The target was an RNase H type-1 domain-containing protein from Lactobacillaceae, with this sequence: MYYKLYSDAAKSPSSDIIGIGVLLVDNHNQIQARFNGKATDNHEAEFKACIESLNFFKSKLSKRDYNKVTLTFFSDSKILVDSLNKRYAKHYQNYVNQILELESEYNLVFNNWIPDNKNHGAHNLANQALHDLN

The starting design was a minibinder of 85 residues: SKALKKQINKDVNEFQEKNQGPIFAEAKEEAKEQLKEEGIEVEGEDDDDFLDRSNKVAQEKYSKADDGYLERLDKFVERKLALLQ

Predicted starting complex, target first:
């Protein structure tokens, strides 16, 4: 079973409030989701968006299928993707550890950077989530 | 086969580094030069604001330089997954 998962975050410039957008794609379906959260900076917001997306993805699967899953995760945050691939972050190691633990449930997981013009779906959902609160 | 899965994970990560990394690195250097030509002073190149601005410009240049990367990545991943069957 092969899935593509996209996340993005939108942070209010005047508060800790963030919007989180998630897009889950397989050969047959796209599932859209959005959430709210809190983060002190844009980079932390992207790590939290990734965690939320993985929790959402897990909620869509039967536990018996976890070890049959191949997942490709996409983000336009270069810091997030590089940190996951190095398994290290100077300021965000607690989030990297959480994400790697969540990803460890599946057969194979790949973390890929994409430019923001390839992440419009998750970006629009994140902005919708942020504006729903205001 | 844990060894095969570990090798596939390594192969996909190396594909990203080999096929996306150099193009983004070139785009990043072009972005830094563009910002300097626009009069944006660099007081230590590790300034967070300059890093964020240069990354934004770099991704625009990258997108023009390599629009087909994601399709090649998908095909590479599918080929590697076929080895598990």
């Amino acid at each position: 079973m092969y899935y593509k998962l996209y996340s993005d975050a939108a942070k209010s410039p005047s508060s800790d409030i963030i919007g989180i957008g998630v897009l889950l794609v397989d050969n047959h379906n796209q599932i859209q989701a959005r959430f709210n959260g809190k983060a002190t900076d844009n980079h932390e917001a992207e790590f939290k968006a990734c965690i939320e997306s993985l929790n959402f993805f897990k909620s869509k699967l039967s536990k018996r299928d976890y070890n049959k899953v191949t997942l490709t995760f996409f983000s336009d945050s270069k810091i997030l993707v590089d940190s996951l691939n190095k398994r290290y972050a100077k300021h965000y190691q607690n989030y990297v550890n959480q994400i790697l633990e969540l990803e460890s449930e599946y057969n194979l997981v790949f973390n890929n950077w994409i430019p923001d013009n390839k992440n419009h779906g998750a970006h629009n959902l994140a902005n919708q989530a942020l504006h729903d609160l205001n | 086969s844990k060894a095969l899965k570990k090798q596939i994970n390594k192969d996909v990560n190396e594909f990203q580094e080999k096929n996306q990394g150099p193009i983004f690195a070139e785009a990043k250097e072009e972005a830094k030069e563009q910002l300097k030509e626009e009069g944006i002073e660099v007081e230590g190149e590790d300034d967070d604001d300059f890093l964020d601005r240069s990354n934004k410009v770099a991704q625009e240049k990258y997108s023009k330089a390599d629009d087909g990367y994601l399709e090649r990545l998908d095909k590479f991943v599918e080929r590697k997954l076929a080895l598990l069957q």

The site centred on target strands bearing Tyr2, Lys4, Phe74 and the stretch from Leu108 to Trp113, followed by Ile114, Pro115 and a polar helical turn from Asp116 to Lys118. Binder helices 1 and 3 lay against the strands, while helix 2 met the region from Trp113 to Asn117. All structures and binding effects were predicted by computation, and none was measured.

Each candidate was made from the best design so far, called the reference, and compared with it. Mutations always refer to the binder.

## Candidate 1: position 74

With p.Asp74Phe, the design ranked lower than the start. Asp74, in helix 3, had formed a salt bridge with target Lys4. The new ring lay against target Lys4 and Phe74 but offered no charge, and binder Gln16 lost its hydrogen bond to the backbone of target Asn111. Nonpolar contact apparently did not compensate for these polar interactions.

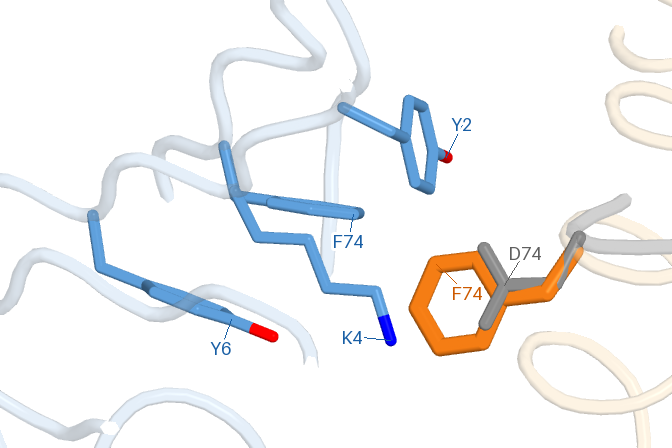
Mutation p.Asp74Phe, with the old side chain gray, the new one orange, and target Tyr2, Lys4, Tyr6 and Phe74 blue. Each close-up shows one of several predicted models, with close polar atoms joined by dashes; a bond that most other predictions lack is treated as absent in the text.

## Candidate 2: position 59

The mutation p.Gln59Ser ranked far better and became part of the reference. In helix 2, glutamine had touched target Trp113, Pro115 and Asp116 and hydrogen-bonded to the Asp116 backbone. Serine kept that bond and the Trp113 contact, and added a hydrogen bond to the Asp116 side chain. A small polar residue probably fitted this edge of the site more easily.

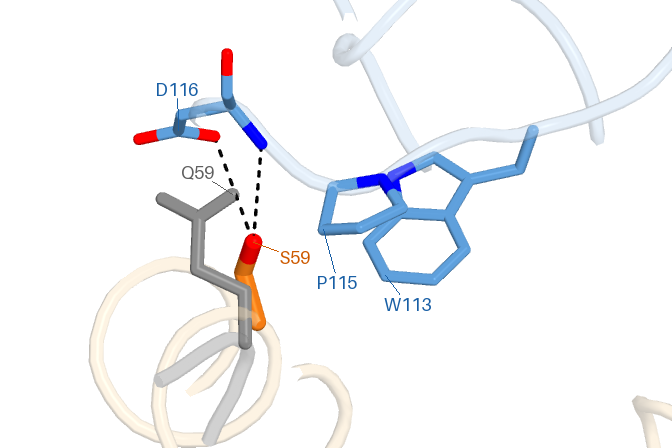
Mutation p.Gln59Ser beside target Trp113, Pro115 and Asp116.

## Candidate 3: position 24

The predicted effect of p.Phe24Gln was negative. Phe24, in helix 1, had rested against target Lys78 and Trp113, whereas glutamine reached only Lys78. Binder Ser59 also lost touch with Trp113. A flexible amide was presumably a poor substitute for an aromatic ring beside the tryptophan.

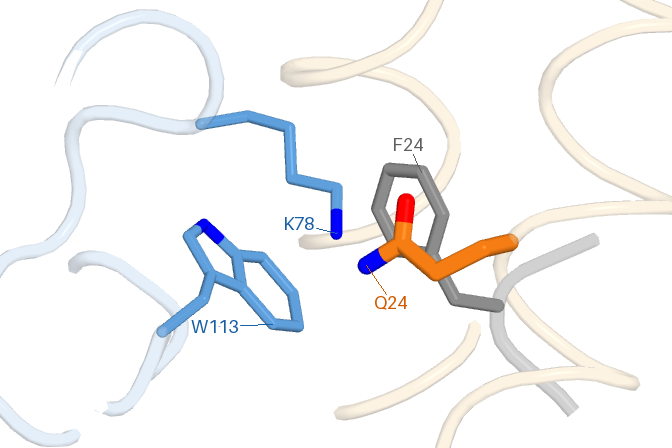
Mutation p.Phe24Gln with target Lys78 and Trp113.

## Candidate 4: positions 9 and 24

The pair p.Asn9Ala + p.Phe24Leu ranked worse. Position 9, in helix 1, only grazed target Leu108 and Phe110 with either residue. Leu24 retained contact with target Lys78 and Trp113, but binder Ser59 no longer met Trp113. This comparison alone could not apportion the decline.

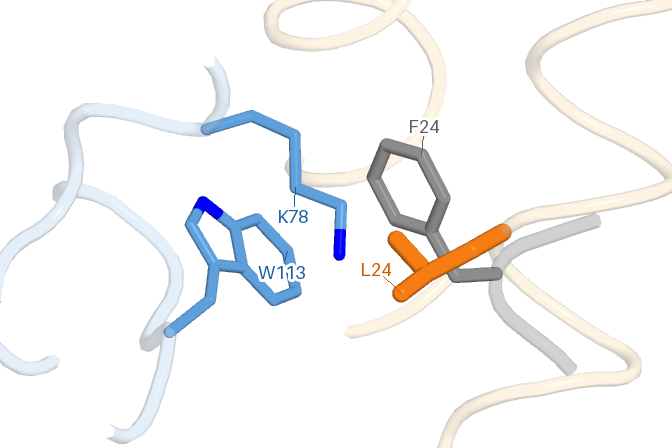
Mutation p.Phe24Leu beside target Lys78 and Trp113.

## Candidate 5: positions 24 and 77

Combining p.Phe24Leu + p.Val77Ile gave a poorer predicted binder. Leu24 kept the same partners, and in helix 3, Ile77 reached target Phe110 as well as Tyr2. Elsewhere, binder Asp46, Leu51 and Asp52 lost their respective interactions with target Lys90, Ile79 and His43, which may have outweighed the added contact.

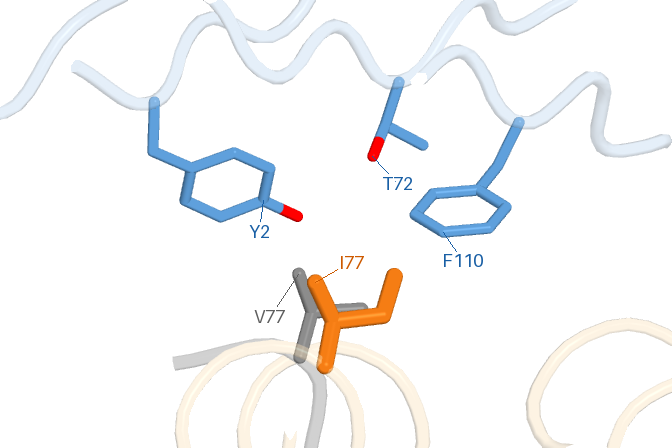
Mutation p.Val77Ile among target Tyr2, Thr72 and Phe110.

## Candidate 6: position 24

On its own, p.Phe24Leu ranked far lower. Leucine still touched target Lys78 and Trp113, while binder Ser59 lost its Trp113 contact. Hydrophobicity alone thus seemed insufficient, and the broad, flat ring probably mattered. The accompanying mutations in candidates 4 and 5 may have softened this penalty.

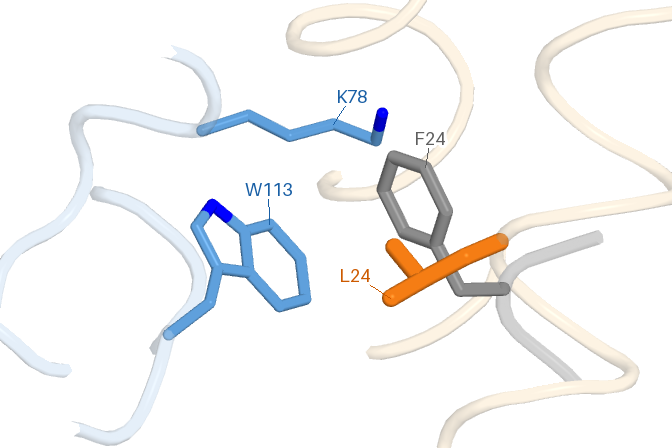
Mutation p.Phe24Leu with target Lys78 and Trp113.

## Candidate 7: positions 62 and 74

For p.Tyr62Ile + p.Asp74Ser, the predicted effect was negative. Ile62, in helix 2, preserved the tyrosine's contacts with target Trp113 and Pro115. Ser74, however, gave up the salt bridge to target Lys4 and a hydrogen bond to target Tyr2, a plausible cause that was not isolated. Polar links from binder Asp52 to target His43 and binder Asp67 to target Lys118 also disappeared.

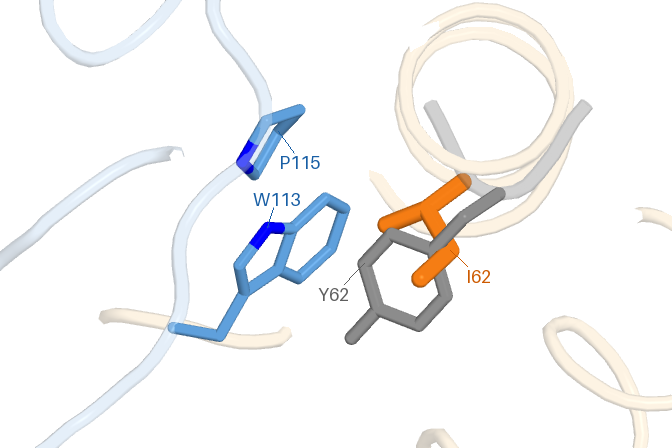
Mutation p.Tyr62Ile beside target Trp113 and Pro115.

## Candidate 8: positions 67 and 84

The candidate carrying p.Asp67Glu + p.Leu84Lys ranked worse. Loop residue Asp67 had held target Lys118 through a salt bridge and a backbone hydrogen bond, but the longer glutamate scarcely met it despite having the same charge. Position 84, in helix 3, stayed peripheral. Binder Lys5 also lost its hydrogen bond to target Asn107, and either mutation could have contributed.

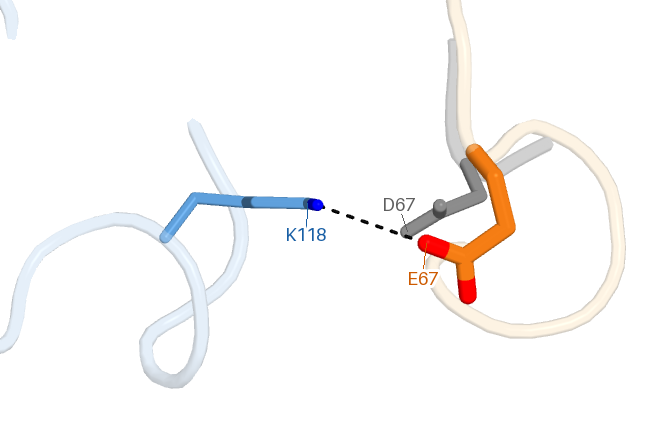
Mutation p.Asp67Glu near target Lys118.

## Candidate 9: position 59

Introducing p.Ser59Leu produced a much poorer predicted binder. Leucine touched target Pro115 and Asp116 but lost serine's hydrogen bonds to Asp116 and its contact with Trp113. The salt bridge from binder Asp67 to target Lys118 also broke. Nonpolar bulk appeared ill suited to a position beside a carboxylate.

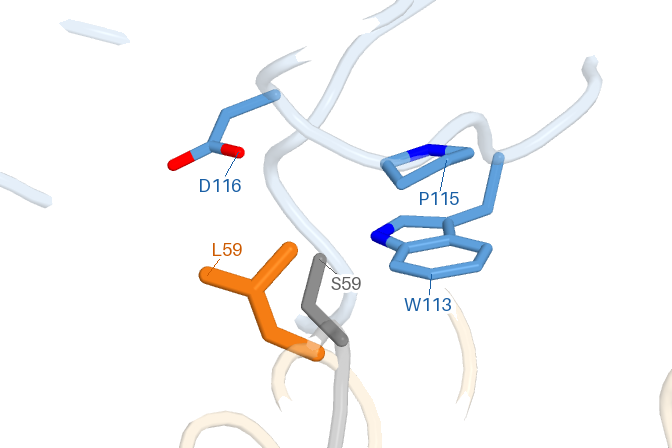
Mutation p.Ser59Leu with target Trp113, Pro115 and Asp116.

## Candidate 10: position 34

The mutation p.Gln34Glu left the ranking essentially unchanged and was not retained. Neither residue made lasting contact with the target from this part of helix 1, so the added charge presumably had little to act on.

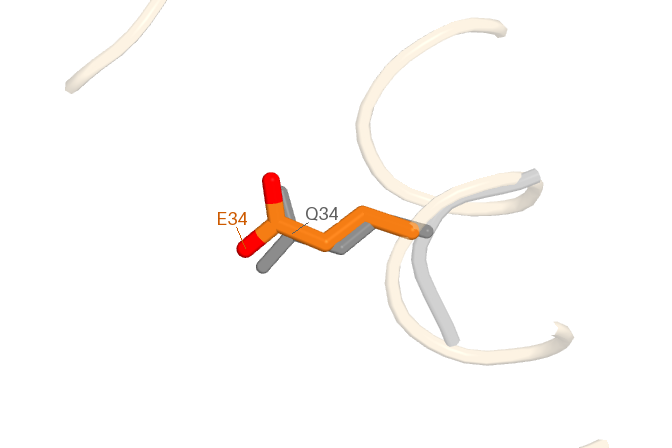
Mutation p.Gln34Glu, with no target residue close enough to show.

## Candidate 11: position 59

The predicted effect of p.Ser59Val was strongly negative. Valine lay against target Trp113 and Pro115, but the hydrogen bonds to Asp116 vanished, along with some contacts to target Lys4, Leu108 and Lys118. Since valine is smaller than leucine, the result suggested that polarity mattered as well as size.

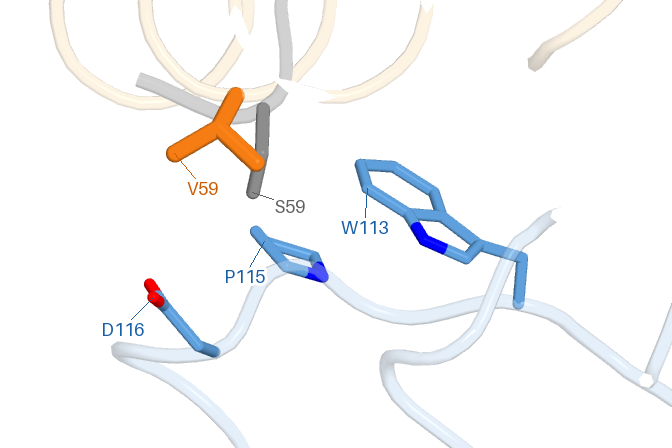
Mutation p.Ser59Val beside target Trp113, Pro115 and Asp116.

## Candidate 12: positions 20 and 59

Together, p.Gln20Arg + p.Ser59Leu ranked far worse. Arg20, in helix 1, maintained glutamine's hydrogen bond to the backbone of target Trp113. Leu59 touched target Trp113 and Pro115 without bonding to Asp116. Given candidate 9, the leucine was probably enough to explain the decline.

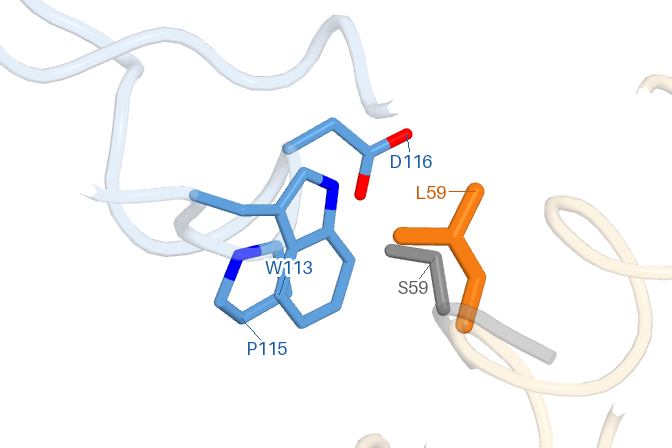
Mutation p.Ser59Leu near target Trp113, Pro115 and Asp116.

## Candidate 13: positions 13 and 73

The pair p.Asn13Leu + p.Leu73Tyr ranked higher, and both joined Ser59 in the reference. In helix 1, Asn13 had only brushed target Phe110, whereas Leu13 settled against target Asn85. In helix 3, Tyr73 kept leucine's contacts with target Phe74 and Asn112 and added packing and a hydrogen bond with Thr72. Binder Tyr69 also gained contact with Asn112. A ring tipped with a hydroxyl plausibly suited this partly polar surface, although neither mutation was tested alone.

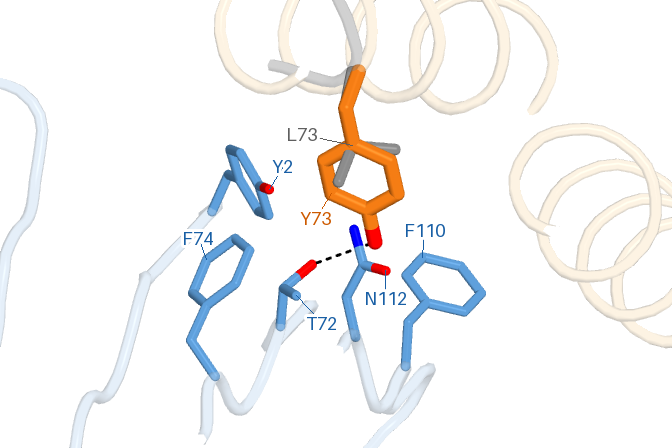
Mutation p.Leu73Tyr among target Tyr2, Thr72, Phe74, Phe110 and Asn112.

## Candidate 14: positions 5 and 52

With p.Lys5Thr + p.Asp52Lys, the design ranked about level with the new reference, which stayed in place. Thr5, in helix 1, kept contact with target Leu108 but lost the hydrogen bond to Asn107. Position 52, in helix 2, touched target His43 with either charge. A new salt bridge from binder Lys56 to target Asp116 may have helped offset the losses.

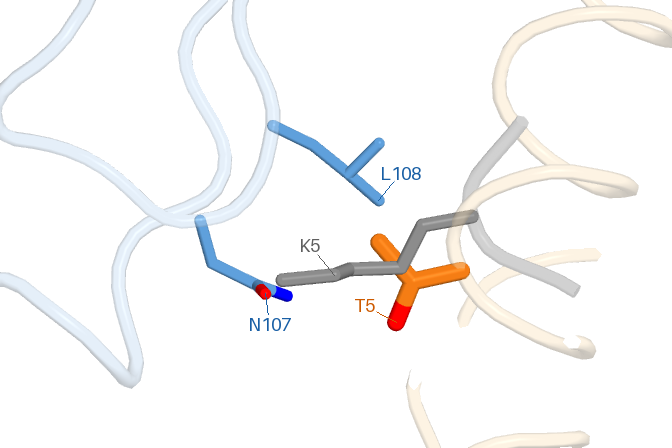
Mutation p.Lys5Thr beside target Asn107 and Leu108.

## Candidate 15: positions 77 and 81

The predicted effect of p.Val77Met + p.Leu81Tyr was neutral, and neither was kept. Met77 met target Tyr2 and Phe110, as valine had. Further along helix 3, Tyr81 retained target Tyr2 and Thr70 and added packing and a backbone hydrogen bond with Met1. Binder Leu13 meanwhile lost target Asn85, so gains and losses may have cancelled.

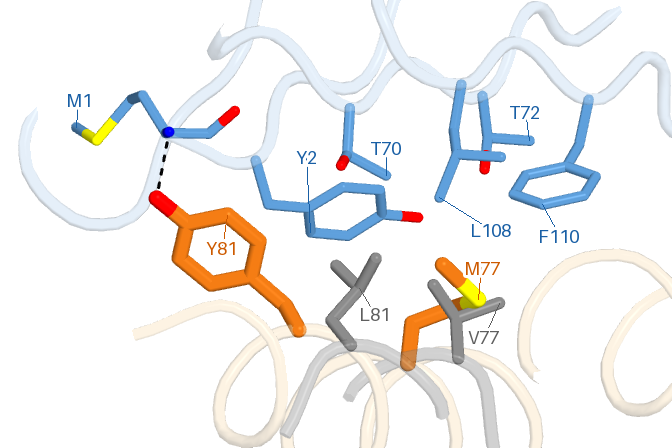
Mutations p.Val77Met + p.Leu81Tyr with target Met1, Tyr2, Thr70 and Phe110.

## Candidate 16: positions 12 and 24

The combination p.Val12Ala + p.Phe24Thr ranked lower. Ala12, in helix 1, still touched target Phe110, but Thr24 lost target Trp113 and hardly reached Lys78. Binder Ser59 and Asp74 also shed contacts. Removal of the ring was the likelier cause, given the other position 24 variants, though a cost from alanine could not be excluded.

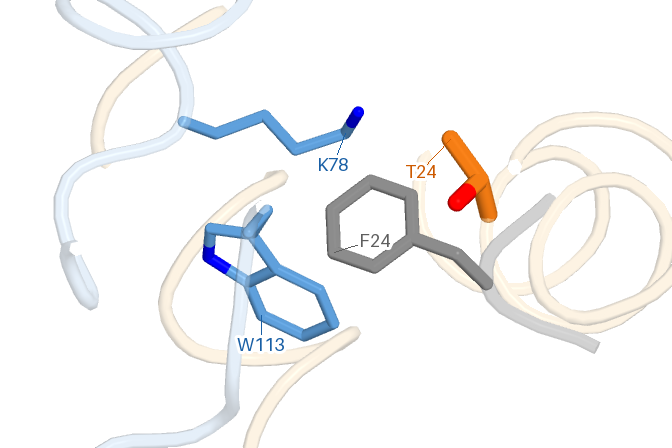
Mutation p.Phe24Thr with target Lys78 and Trp113.

## Candidate 17: position 33

Reversing a charge with p.Glu33Lys made no appreciable difference to the ranking, and the reference stood. This helix 1 position had no stable target partner before or after. Binder Ser59 lost its contact with target Trp113, suggesting that this loss alone did not explain the position 24 results.

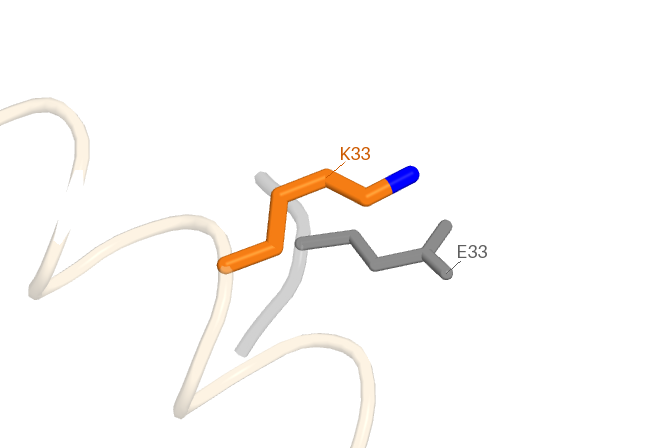
Mutation p.Glu33Lys, with no target residue near enough to draw.

## Candidate 18: position 62

Alone, p.Tyr62Ile ranked about the same and was not carried forward. Isoleucine covered target Trp113 and Pro115 as tyrosine had. The salt bridge from binder Asp67 to target Lys118 disappeared without evident cost. Although the reference had since changed, this pointed to p.Asp74Ser as the likelier liability in candidate 7.

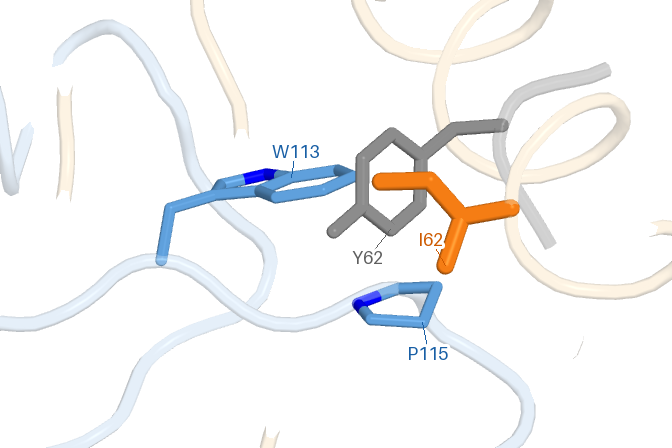
Mutation p.Tyr62Ile with target Trp113 and Pro115.

## Candidate 19: positions 8 and 9

The mutations p.Ile8Trp + p.Asn9Met yielded a poorer predicted binder. In helix 1, Ile8 had rested on target Phe110, whereas tryptophan met Leu108 instead. Met9 engaged both residues, which asparagine had only skimmed, and the salt bridge to target Lys118 passed from binder Asp67 to Asp66. These contacts did not clearly explain the decline.

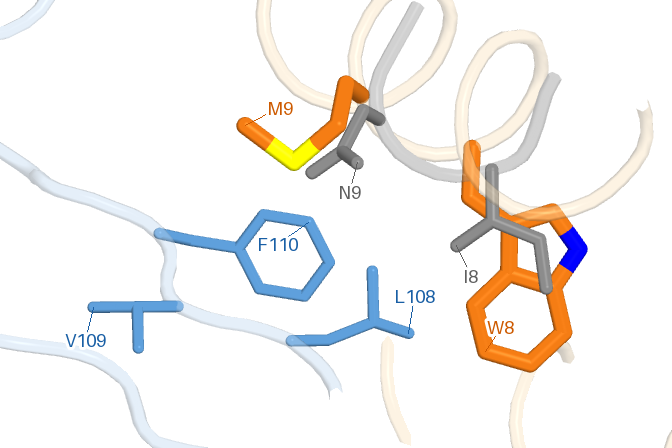
Mutations p.Ile8Trp + p.Asn9Met beside target Leu108, Val109 and Phe110.

## The resulting design

Candidate 13, carrying p.Asn13Leu + p.Gln59Ser + p.Leu73Tyr, was the best overall and ranked far better than the start, with a confidently predicted interface. Its sequence was: SKALKKQINKDVLEFQEKNQGPIFAEAKEEAKEQLKEEGIEVEGEDDDDFLDRSNKVASEKYSKADDGYLERYDKFVERKLALLQ

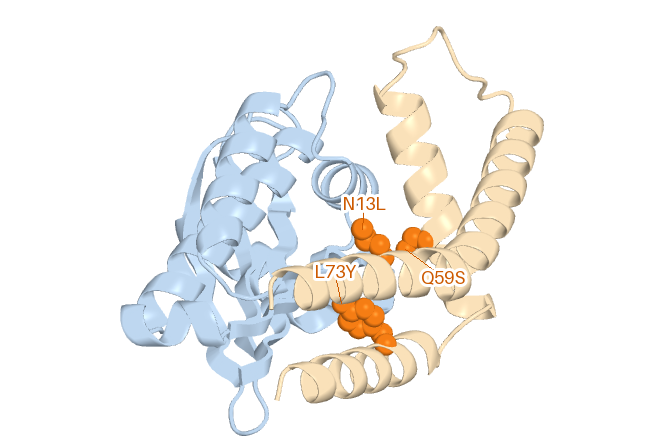
The whole final complex, with the target pale blue, the binder pale orange, and the side chains that differ from the start as orange spheres.

The predictions favored, most clearly, an aromatic ring at binder position 24 against target Lys78 and Trp113, and a small hydrogen-bonding residue at position 59 beside target Asp116. In the final model, Ser59 kept its bond to that residue's backbone, though not to its side chain. Aspartate was preferred at position 74, opposite target Lys4. Binder Leu13 and Tyr73 were favored as a pair, reaching target Asn85 and the surface around Thr72. Nonpolar binder residues at 8, 12, 70, 77 and 81 supplied further packing along the strands.

The predictions argued against leucine, valine or the longer glutamine at binder position 59, nonaromatic replacements at 24, and removal of the charge at 74. Paired changes at 8 and 9, or at 67 and 84, were also unfavorable. Isoleucine at 62, larger residues at 77 and 81 together, and charge changes away from the interface were tolerated but brought no predicted gain in binding.